The target was a four-helix bundle protein from Alcanivorax.

Target sequence: MQVKGRACCKEVKSLARRYQNLRVWQAAMEMAEAAYGVVTHFPDSERFGLVQQMQRSALSVPSNIAEGYGRGGDVEFRRFLRIARGSLFELETQLIVAERLGYGSRADLEPLIEKVFALLSGMLRKLEGA

Starting nanobody (VHH) sequence: QVQLVESGGGMVQPGGSLRLSCAASGFTFDVEAMSWVRRAPGKGPEWVSTIMFTGFNIDYADSVKGRFTISRDNAKNTLYLQMNSLKPEDTALYYCAKGADFRVYDFTYWGQGTQVTVSS

Modelled complex:
């Protein structure tokens, strides 16, 4: 017997009404956590340079998604999703710089960046067509 | 078409262990958050656990925290629930579930369920 329903529990109903229910926000959080892991391998000389900049860019992505959701309405949501996409490209650029400087490979973070980009693009297309 | 097929249920004494599996098909598994939901006799559905896409982020209901472990194998399109220190209160039909429409916690798709019975 299959049971069908939207949200089934009070704990999850609270999350279902908020930005945490968005696939794109969850993917952005996983990417940001991975970015923090990646920058721990950078030289100490970058502590307040590229490390700090990449941490800021990575956090900006889920932060802007949440902010756009919280402001309400599709116009503001689209605007903040585009800002999040900008921060995603900034992070990707910084990752490419880090690789060219020999600090590490893109391999661990790039697939997560691509996933967030695909989910952002899909959400923007859905909101634009509506 | 989305298919979720649970297995691994059975009868076990209190304190025992079981491992549930959910075989998934008809969608791209590694871009979906996956959940376990259970339904005890005479009760409504109760959320058990959710695991995000790569497995970095996991949430548990307070009632199972520390005893149950959710995991996923994205190469095999399979979701797991390791249940240890089982109690009679864990007796339920256990479902693999997922959301739709860009959402994680709107459990739109469910499997048939696998029965777990904990009794002395």
């Amino acid at each position: 017997m299959q049971v069908k329903g939207r949200a089934c529990c009070k704990e999850v109903k609270s999350l279902a009404r908020r930005y945490q229910n968005l696939r794109v926000w969850q993917a952005a959080m996983e990417m940001a956590e991975a970015a923090y892991g990646v920058v721990t391998h950078f030289p100490d000389s970058e502590r307040f340079g590229l490390v700090q900049q990449m941490q800021r860019s990575a956090l900006s992505v889920p932060s802007n998604i949440a902010e756009g959701y919280g402001r309400g309405g599709d116009v503001e949501f689209r605007r903040f999703l585009r800002i999040a996409r900008g921060s995603l490209f900034e992070l990707e650029t910084q990752l490419i710089v880090a690789e060219r400087l020999g600090y590490g490979s893109r391999a661990d973070l790039e697939p997560l960046i691509e996933k967030v980009f695909a989910l952002l693009s899909g959400m923007l297309r859905k909101l634009e067509g509506a | 078409q989305v298919q979720l097929v649970e297995s691994g249920g059975g009868m076990v004494q209190p304190g025992g262990s079981l491992r549930l599996s959910c075989a998934a098909s008809g969608f791209t598994f590694d871009v979906e958050a996956m959940s376990w939901v259970r339904r005890a006799p005479g009760k409504g559905p109760e959320w058990v656990s959710t695991i995000m896409f790569t497995g970095f982020n996991i949430d548990y209901a307070d009632s199972v925290k520390g005893r149950f472990t959710i995991s996923r194998d994205n190469a095999k399109n399979t979701l797991y629930l390791q249940m240890n220190s089982l109690k009679p209160e864990d007796t339920a039909l256990y479902y693999c579930a997922k959301g739709a429409d860009f959402r994680v916690y709107d459990f739109t798709y469910w499997g048939q369920g696998t029965q777990v019975t904990v009794s002395s």

All structures and effects on binding were computational predictions, and none was measured experimentally.

## Round 1: R103→S

For the R103→S variant, predicted affinity fell relative to the template (the best design so far, here the starting nanobody). R103, in CDR3, had rested against target N21, whereas the variant could not be placed reliably on the target. Serine was perhaps too short to supply that packing.

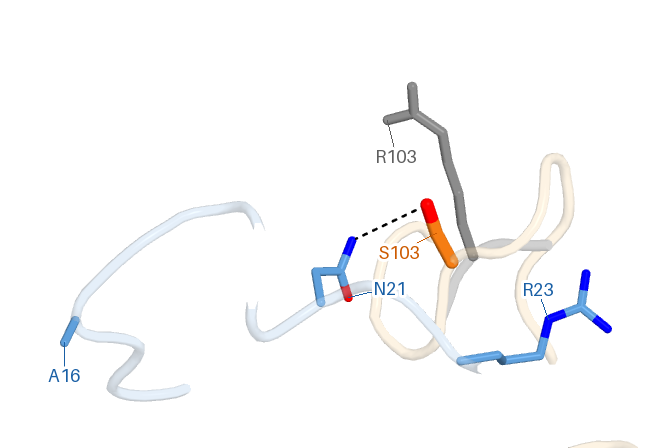
R103→S with target A16, N21 and R23; close-ups show the old side chain in gray, the new one in orange and target residues in blue. These views use one predicted model apiece and draw its polar contacts as dashes; a bond that most other predictions lack is treated as absent in the text.

## Round 2: N57→T and F107→Y

Relative to the template, the variant with N57→T and F107→Y was predicted to bind far worse. In CDR2, N57 had hydrogen-bonded to target E33. In CDR3, F107 had paired its backbone with that of target R6 and packed against target C8 and V12. The variant had no dependable binding geometry, and the loss could not be assigned to either change.

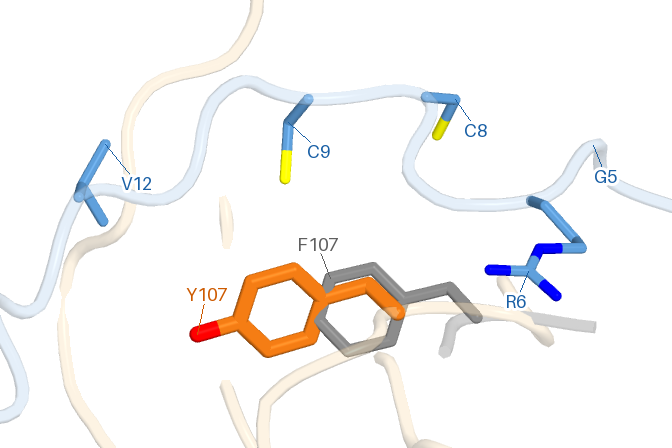
F107→Y with target G5, R6, C8, C9 and V12.

## Round 3: T54→N and V104→N

Together, T54→N and V104→N were predicted to strongly disfavor complex formation. T54, in CDR2, had engaged target E30 through hydrogen bonding and packing. V104, in CDR3, had bonded through its backbone to target N21 while lying against target N21 and R23. No credible complex emerged. Both positions lost a β-branched side chain, and either could have been responsible.

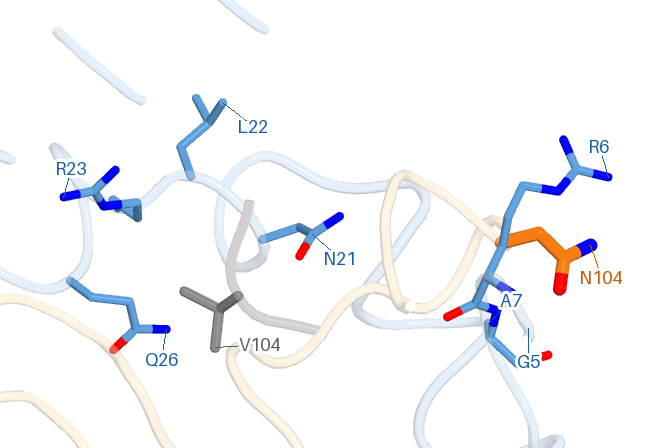
V104→N, overlaid on the template's pose, with target N21, L22, R23 and Q26.

## Round 4: V104→H

Modelled binding after V104→H was far worse than that of the template, and the variant's placement was uncertain. Valine had fitted against target N21 and R23, where its backbone also met the target's. A larger, more polar imidazole ring may have been incompatible with so close an approach.

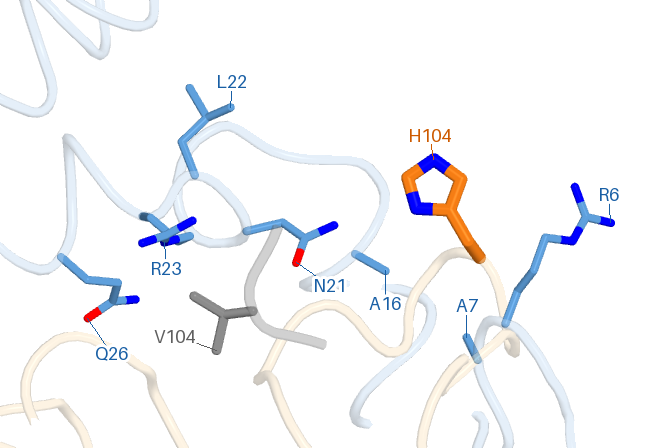
V104→H, superposed on the template's pose, near target N21, L22, R23 and Q26.

## Round 5: D106→Y

The calculation for D106→Y gave much weaker binding to the target. The CDR3 aspartate had hydrogen-bonded to target N21, but the tyrosine's contacts could not be established. Loss of that bond, the bulk of the ring, or both might have accounted for the decline.

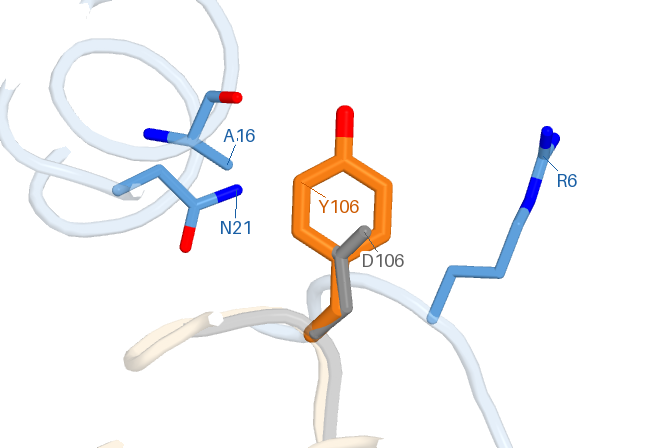
D106→Y, overlaid on the template's pose, with target R6, A16 and N21.

## Round 6: V104→T

For the V104→T variant, predicted affinity fell sharply, and no reliable arrangement of the complex was obtained. Threonine has nearly the shape of valine, with a hydroxyl replacing one methyl group. Taken with the histidine result, this suggested that packing against target N21 and R23 required a side chain that was nonpolar as well as compact.

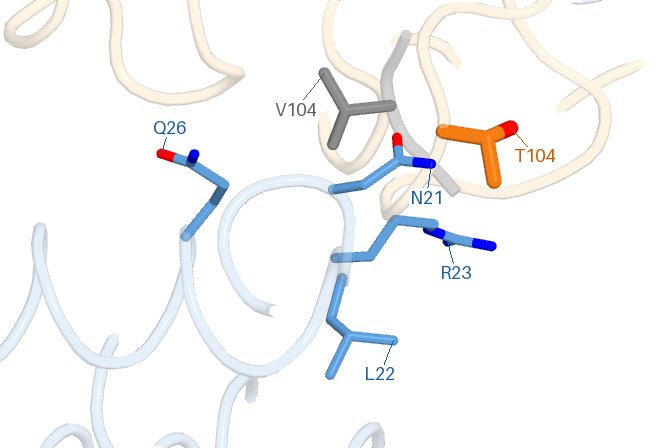
V104→T, superposed on the template's pose, beside target N21, L22, R23 and Q26.

## Round 7: V31→D

Relative to the template, V31→D was predicted to bind better. This CDR1 position kept its backbone hydrogen bond to target R23 and gained a salt bridge to target K115, which valine could not form. The charge pairing apparently outweighed lost packing between binder F107 and target V12. The variant became the template.

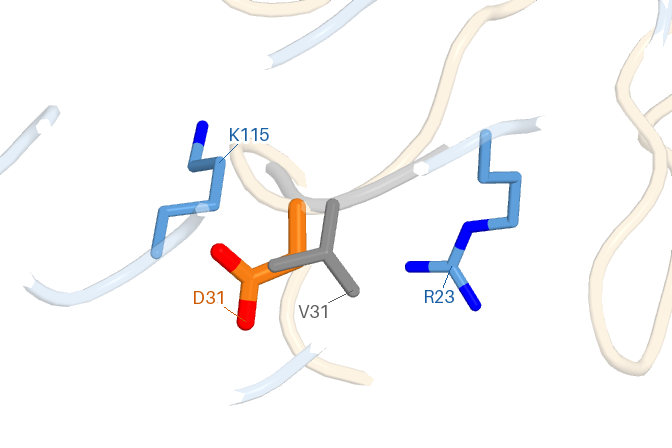
V31→D with target R23 and K115.

## Round 8: G55→I

G55→I was expected to strongly disfavor complex formation. The CDR2 glycine had only grazed target E30, and the variant could not be positioned with confidence, so the contacts explained little. Isoleucine may have crowded the target helix or prevented a loop conformation accessible to glycine.

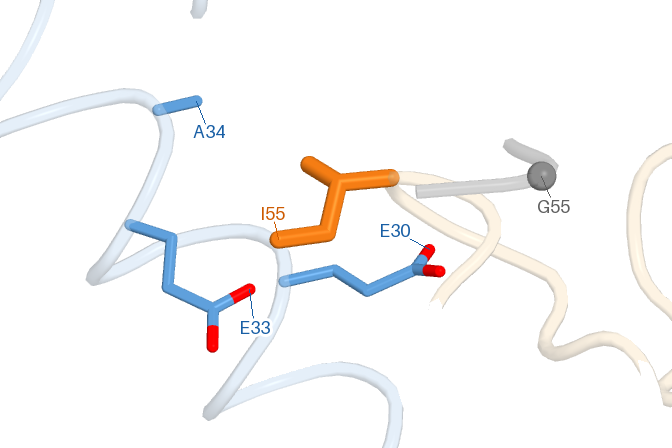
G55→I, overlaid on the template's pose, with target E30, E33 and A34.

## Round 9: T54→H

Modelled binding after T54→H was far worse than that of the template. Histidine preserved the backbone hydrogen bond to target E30 but lost threonine's side-chain hydrogen bond and packing there. Added packing of binder M52 on target E30, and of binder V104 on target Q26, did not compensate. A small hydroxyl-bearing residue seemed better matched to this carboxylate.

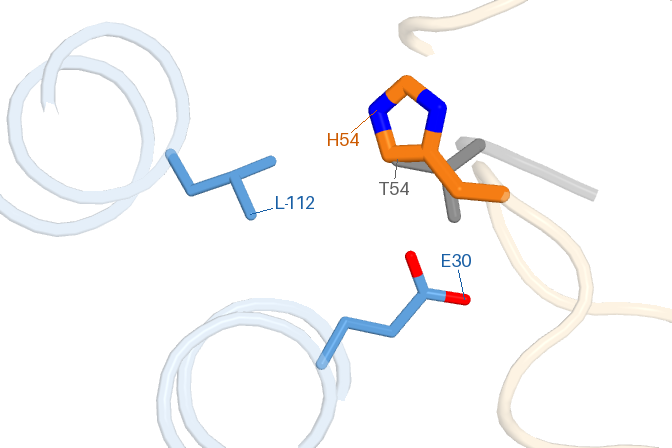
T54→H with target E30 and L112.

## Round 10: D101→E and T108→D

The calculation for D101→E with T108→D, both in CDR3, gave tighter binding. E101 retained the backbone hydrogen bond to target R23. Position 108, previously without a persistent contact, now brushed target K4 and G5, and binder V104 gained packing against target Q26. Extra negative charge near the target's lysine may have helped, but the contacts gave no clear explanation and neither change was tested alone. Both entered the template.

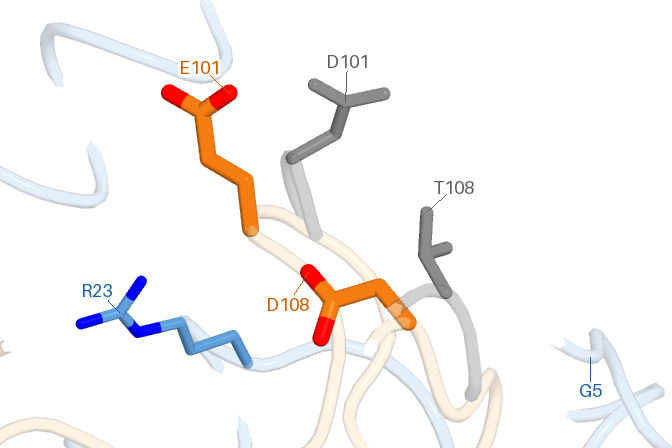
T108→D and D101→E with target G5 and R23.

## Round 11: F56→R

For the F56→R variant, predicted affinity rose relative to the template. This CDR2 position kept its backbone hydrogen bond and packing with target E30, while its other packing shifted from target E33 to A34. Binder N57 recovered the hydrogen bond to target E33 seen in the starting design, and binder F53 lost its backbone bond to target E30. Arginine plausibly suited this acidic stretch better than phenylalanine, although no salt bridge appeared. The change was carried forward.

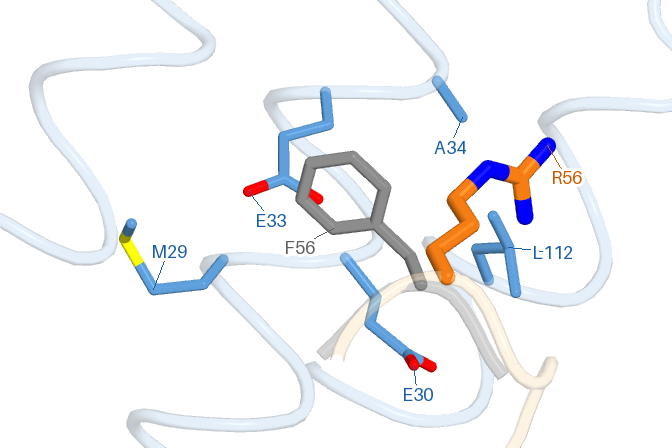
F56→R with target M29, E30, E33, A34 and L112.

## Round 12: M52→H and V104→T

Relative to the template, the variant with M52→H and V104→T was predicted to bind far worse, and its binding geometry was unresolved. M52, in CDR2, had lain against target Q26 and E30, and V104 against target N21, R23 and Q26. Because V104→T alone had severely impaired an earlier template, it may have sufficed here. The effect of M52→H remained unknown.

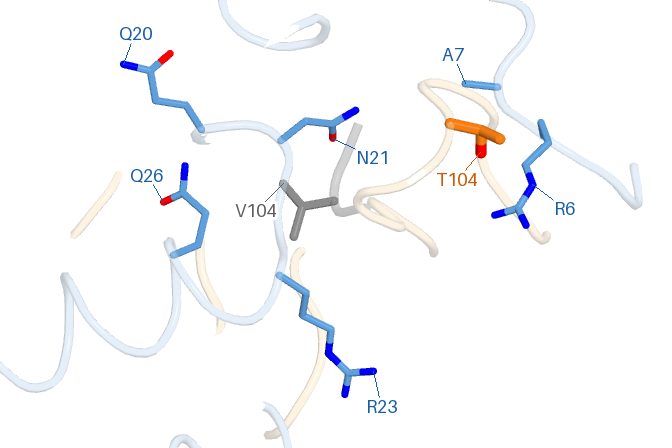
V104→T, overlaid on the template's pose, with target Q20, N21, R23 and Q26.

## Round 13: A100→W

A100→W was predicted to strongly disfavor complex formation. The CDR3 alanine had made only marginal contact with target R23, and the variant yielded no trustworthy complex. Sparse contact need not mean spare room, and the large indole may have clashed with the target or distorted the loop.

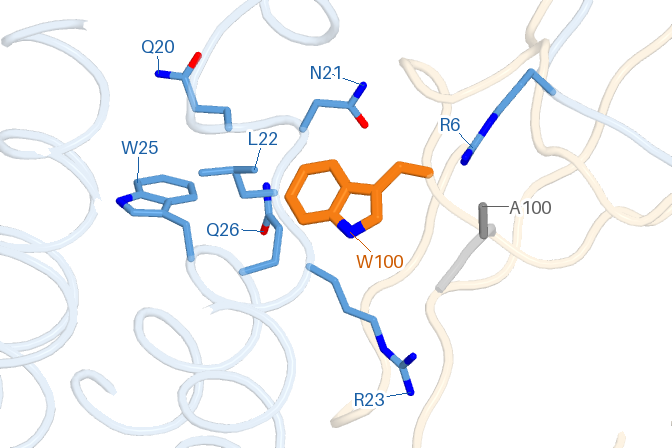
A100→W, superposed on the template's pose, near target N21, R23, W25 and Q26.

## Round 14: A100→S and F102→Y

Modelled binding after A100→S and F102→Y was on par with that of the template. S100, like alanine, only skimmed target R23. Also in CDR3, Y102 preserved the backbone pairing with target R23 and the packing against target M123 and K126. The added hydroxyls appeared to be accommodated without making new bonds to the target, and neither change was retained.

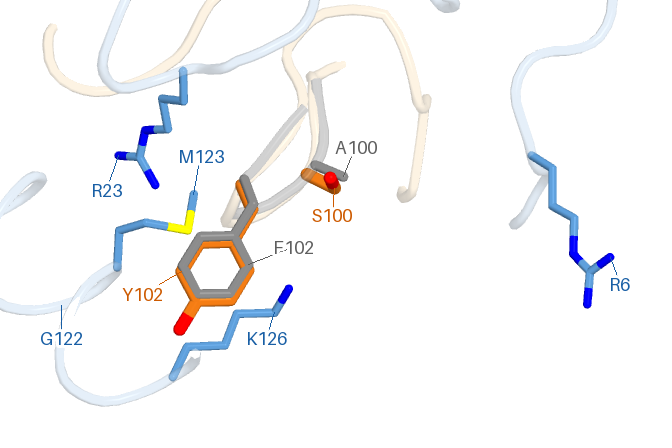
F102→Y and A100→S with target R6, R23, G122, M123 and K126.

## Round 15: F53→R

The calculation for F53→R gave much weaker binding. The CDR2 phenylalanine had spread across target R23, Q26, A27 and E30. Arginine kept only the E30 packing and formed a salt bridge there, but approached the like-charged target K115. Binder D30 and T54 lost backbone bonds to target K115 and E30, respectively, and binder M52 lost its E30 packing.

A new salt bridge from binder R56 to target E33 and a backbone bond from binder L4 to target Q2 did not offset this. Reduced packing and charge repulsion probably dominated.

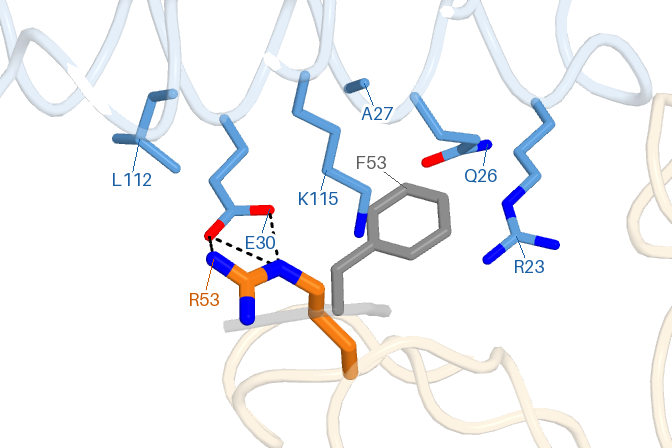
F53→R with target R23, Q26, A27, E30, L112 and K115.

## Round 16: F53→L

For the F53→L variant, predicted affinity stayed about level. Leucine gave up the ring's packing, settled against target K115 and made a backbone hydrogen bond to target E30. Binder G55 and N57 also gained backbone bonds to that glutamate, and binder D30 formed a salt bridge with target K115. Gains and losses seemed to balance, and the template kept F53.

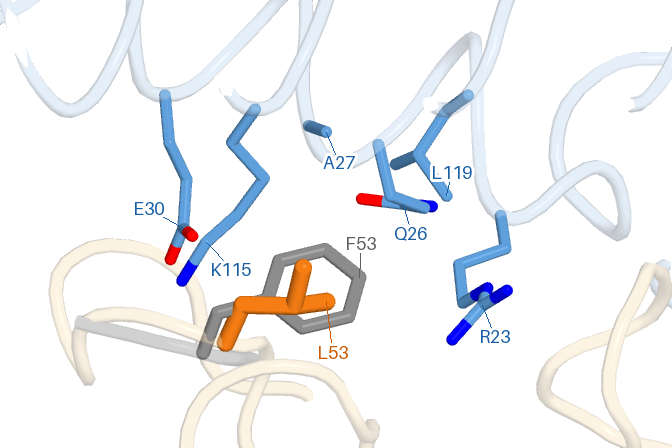
F53→L with target R23, Q26, A27, E30, K115 and L119.

## Round 17: Y109→W

Relative to the template, Y109→W was predicted to bind about the same. The CDR3 tyrosine had leaned on target K4, and tryptophan extended that contact to target Q2 and V3. Extra packing on this possibly mobile terminal loop apparently added little, and the change was not adopted.

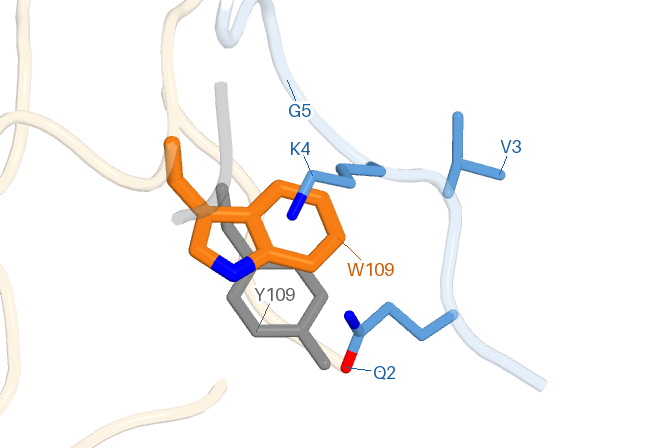
Y109→W with target Q2, V3, K4 and G5.

## Round 18: M52→T and E101→W

Together, M52→T and E101→W were expected to strongly disfavor complex formation. T52 packed against and hydrogen-bonded to target E30 but no longer reached target Q26. W101 kept the backbone bond to target R23 and added packing on target G122. Binder F53 shifted from target R23 and Q26 toward L112 and K115, and the backbone bond to target K115 passed from binder D30 to D31. Poorer coverage around target Q26 may have mattered, but the two changes could not be separated, and neither was kept.

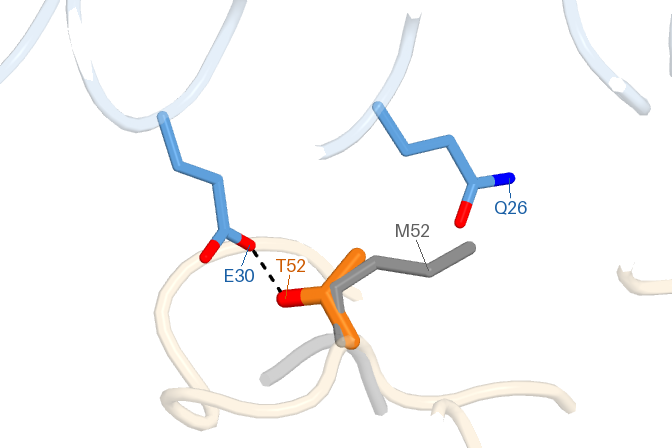
M52→T with target Q26 and E30.

## Final design and target preferences

The best design was the template from round 11, carrying V31→D, F56→R, D101→E and T108→D. It was predicted to bind far better than the starting nanobody, with a confidently modelled interface.

Final sequence: QVQLVESGGGMVQPGGSLRLSCAASGFTFDDEAMSWVRRAPGKGPEWVSTIMFTGRNIDYADSVKGRFTISRDNAKNTLYLQMNSLKPEDTALYYCAKGAEFRVYDFDYWGQGTQVTVSS

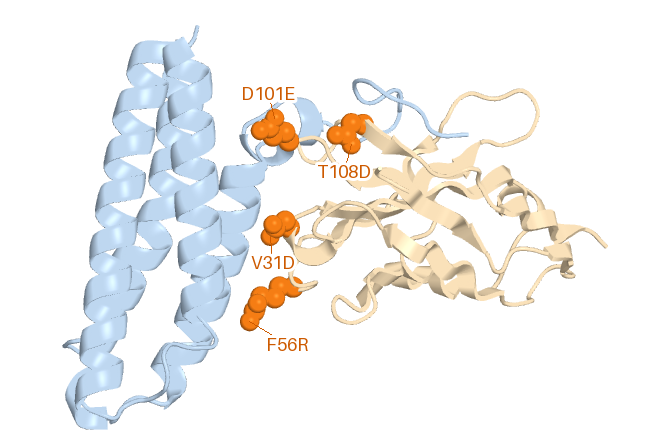
The final complex, with the target in pale blue, the binder in pale orange and side chains differing from the start as orange spheres.

The predictions favored a binder whose CDR3 paired backbones with target N21 and R23, through V104 and F102. This segment fared best with compact, nonpolar valine at 104, arginine at 103, aspartate at 106 and a small residue at 100. Either phenylalanine or tyrosine at 102 covered target M123 and K126.

In CDR2, which faced the target helix around E30, they favored a hydrophobic residue at 53 (phenylalanine or leucine), hydrogen-bonding threonine at 54 and glycine at 55. Complementary charge was preferred at binder 31, with aspartate opposite target K115, and at binder 56, with arginine beside target E30 and E33. Binder E101 and D108 were favored as a pair, while M52, N57 and F107 made contacts whose individual importance was not isolated.

The predictions argued against polar replacements at binder 104, serine at 103, bulky side chains at 54, 55, 100 or 106, and arginine at 53, where a new salt bridge came with lost packing and a nearby like charge.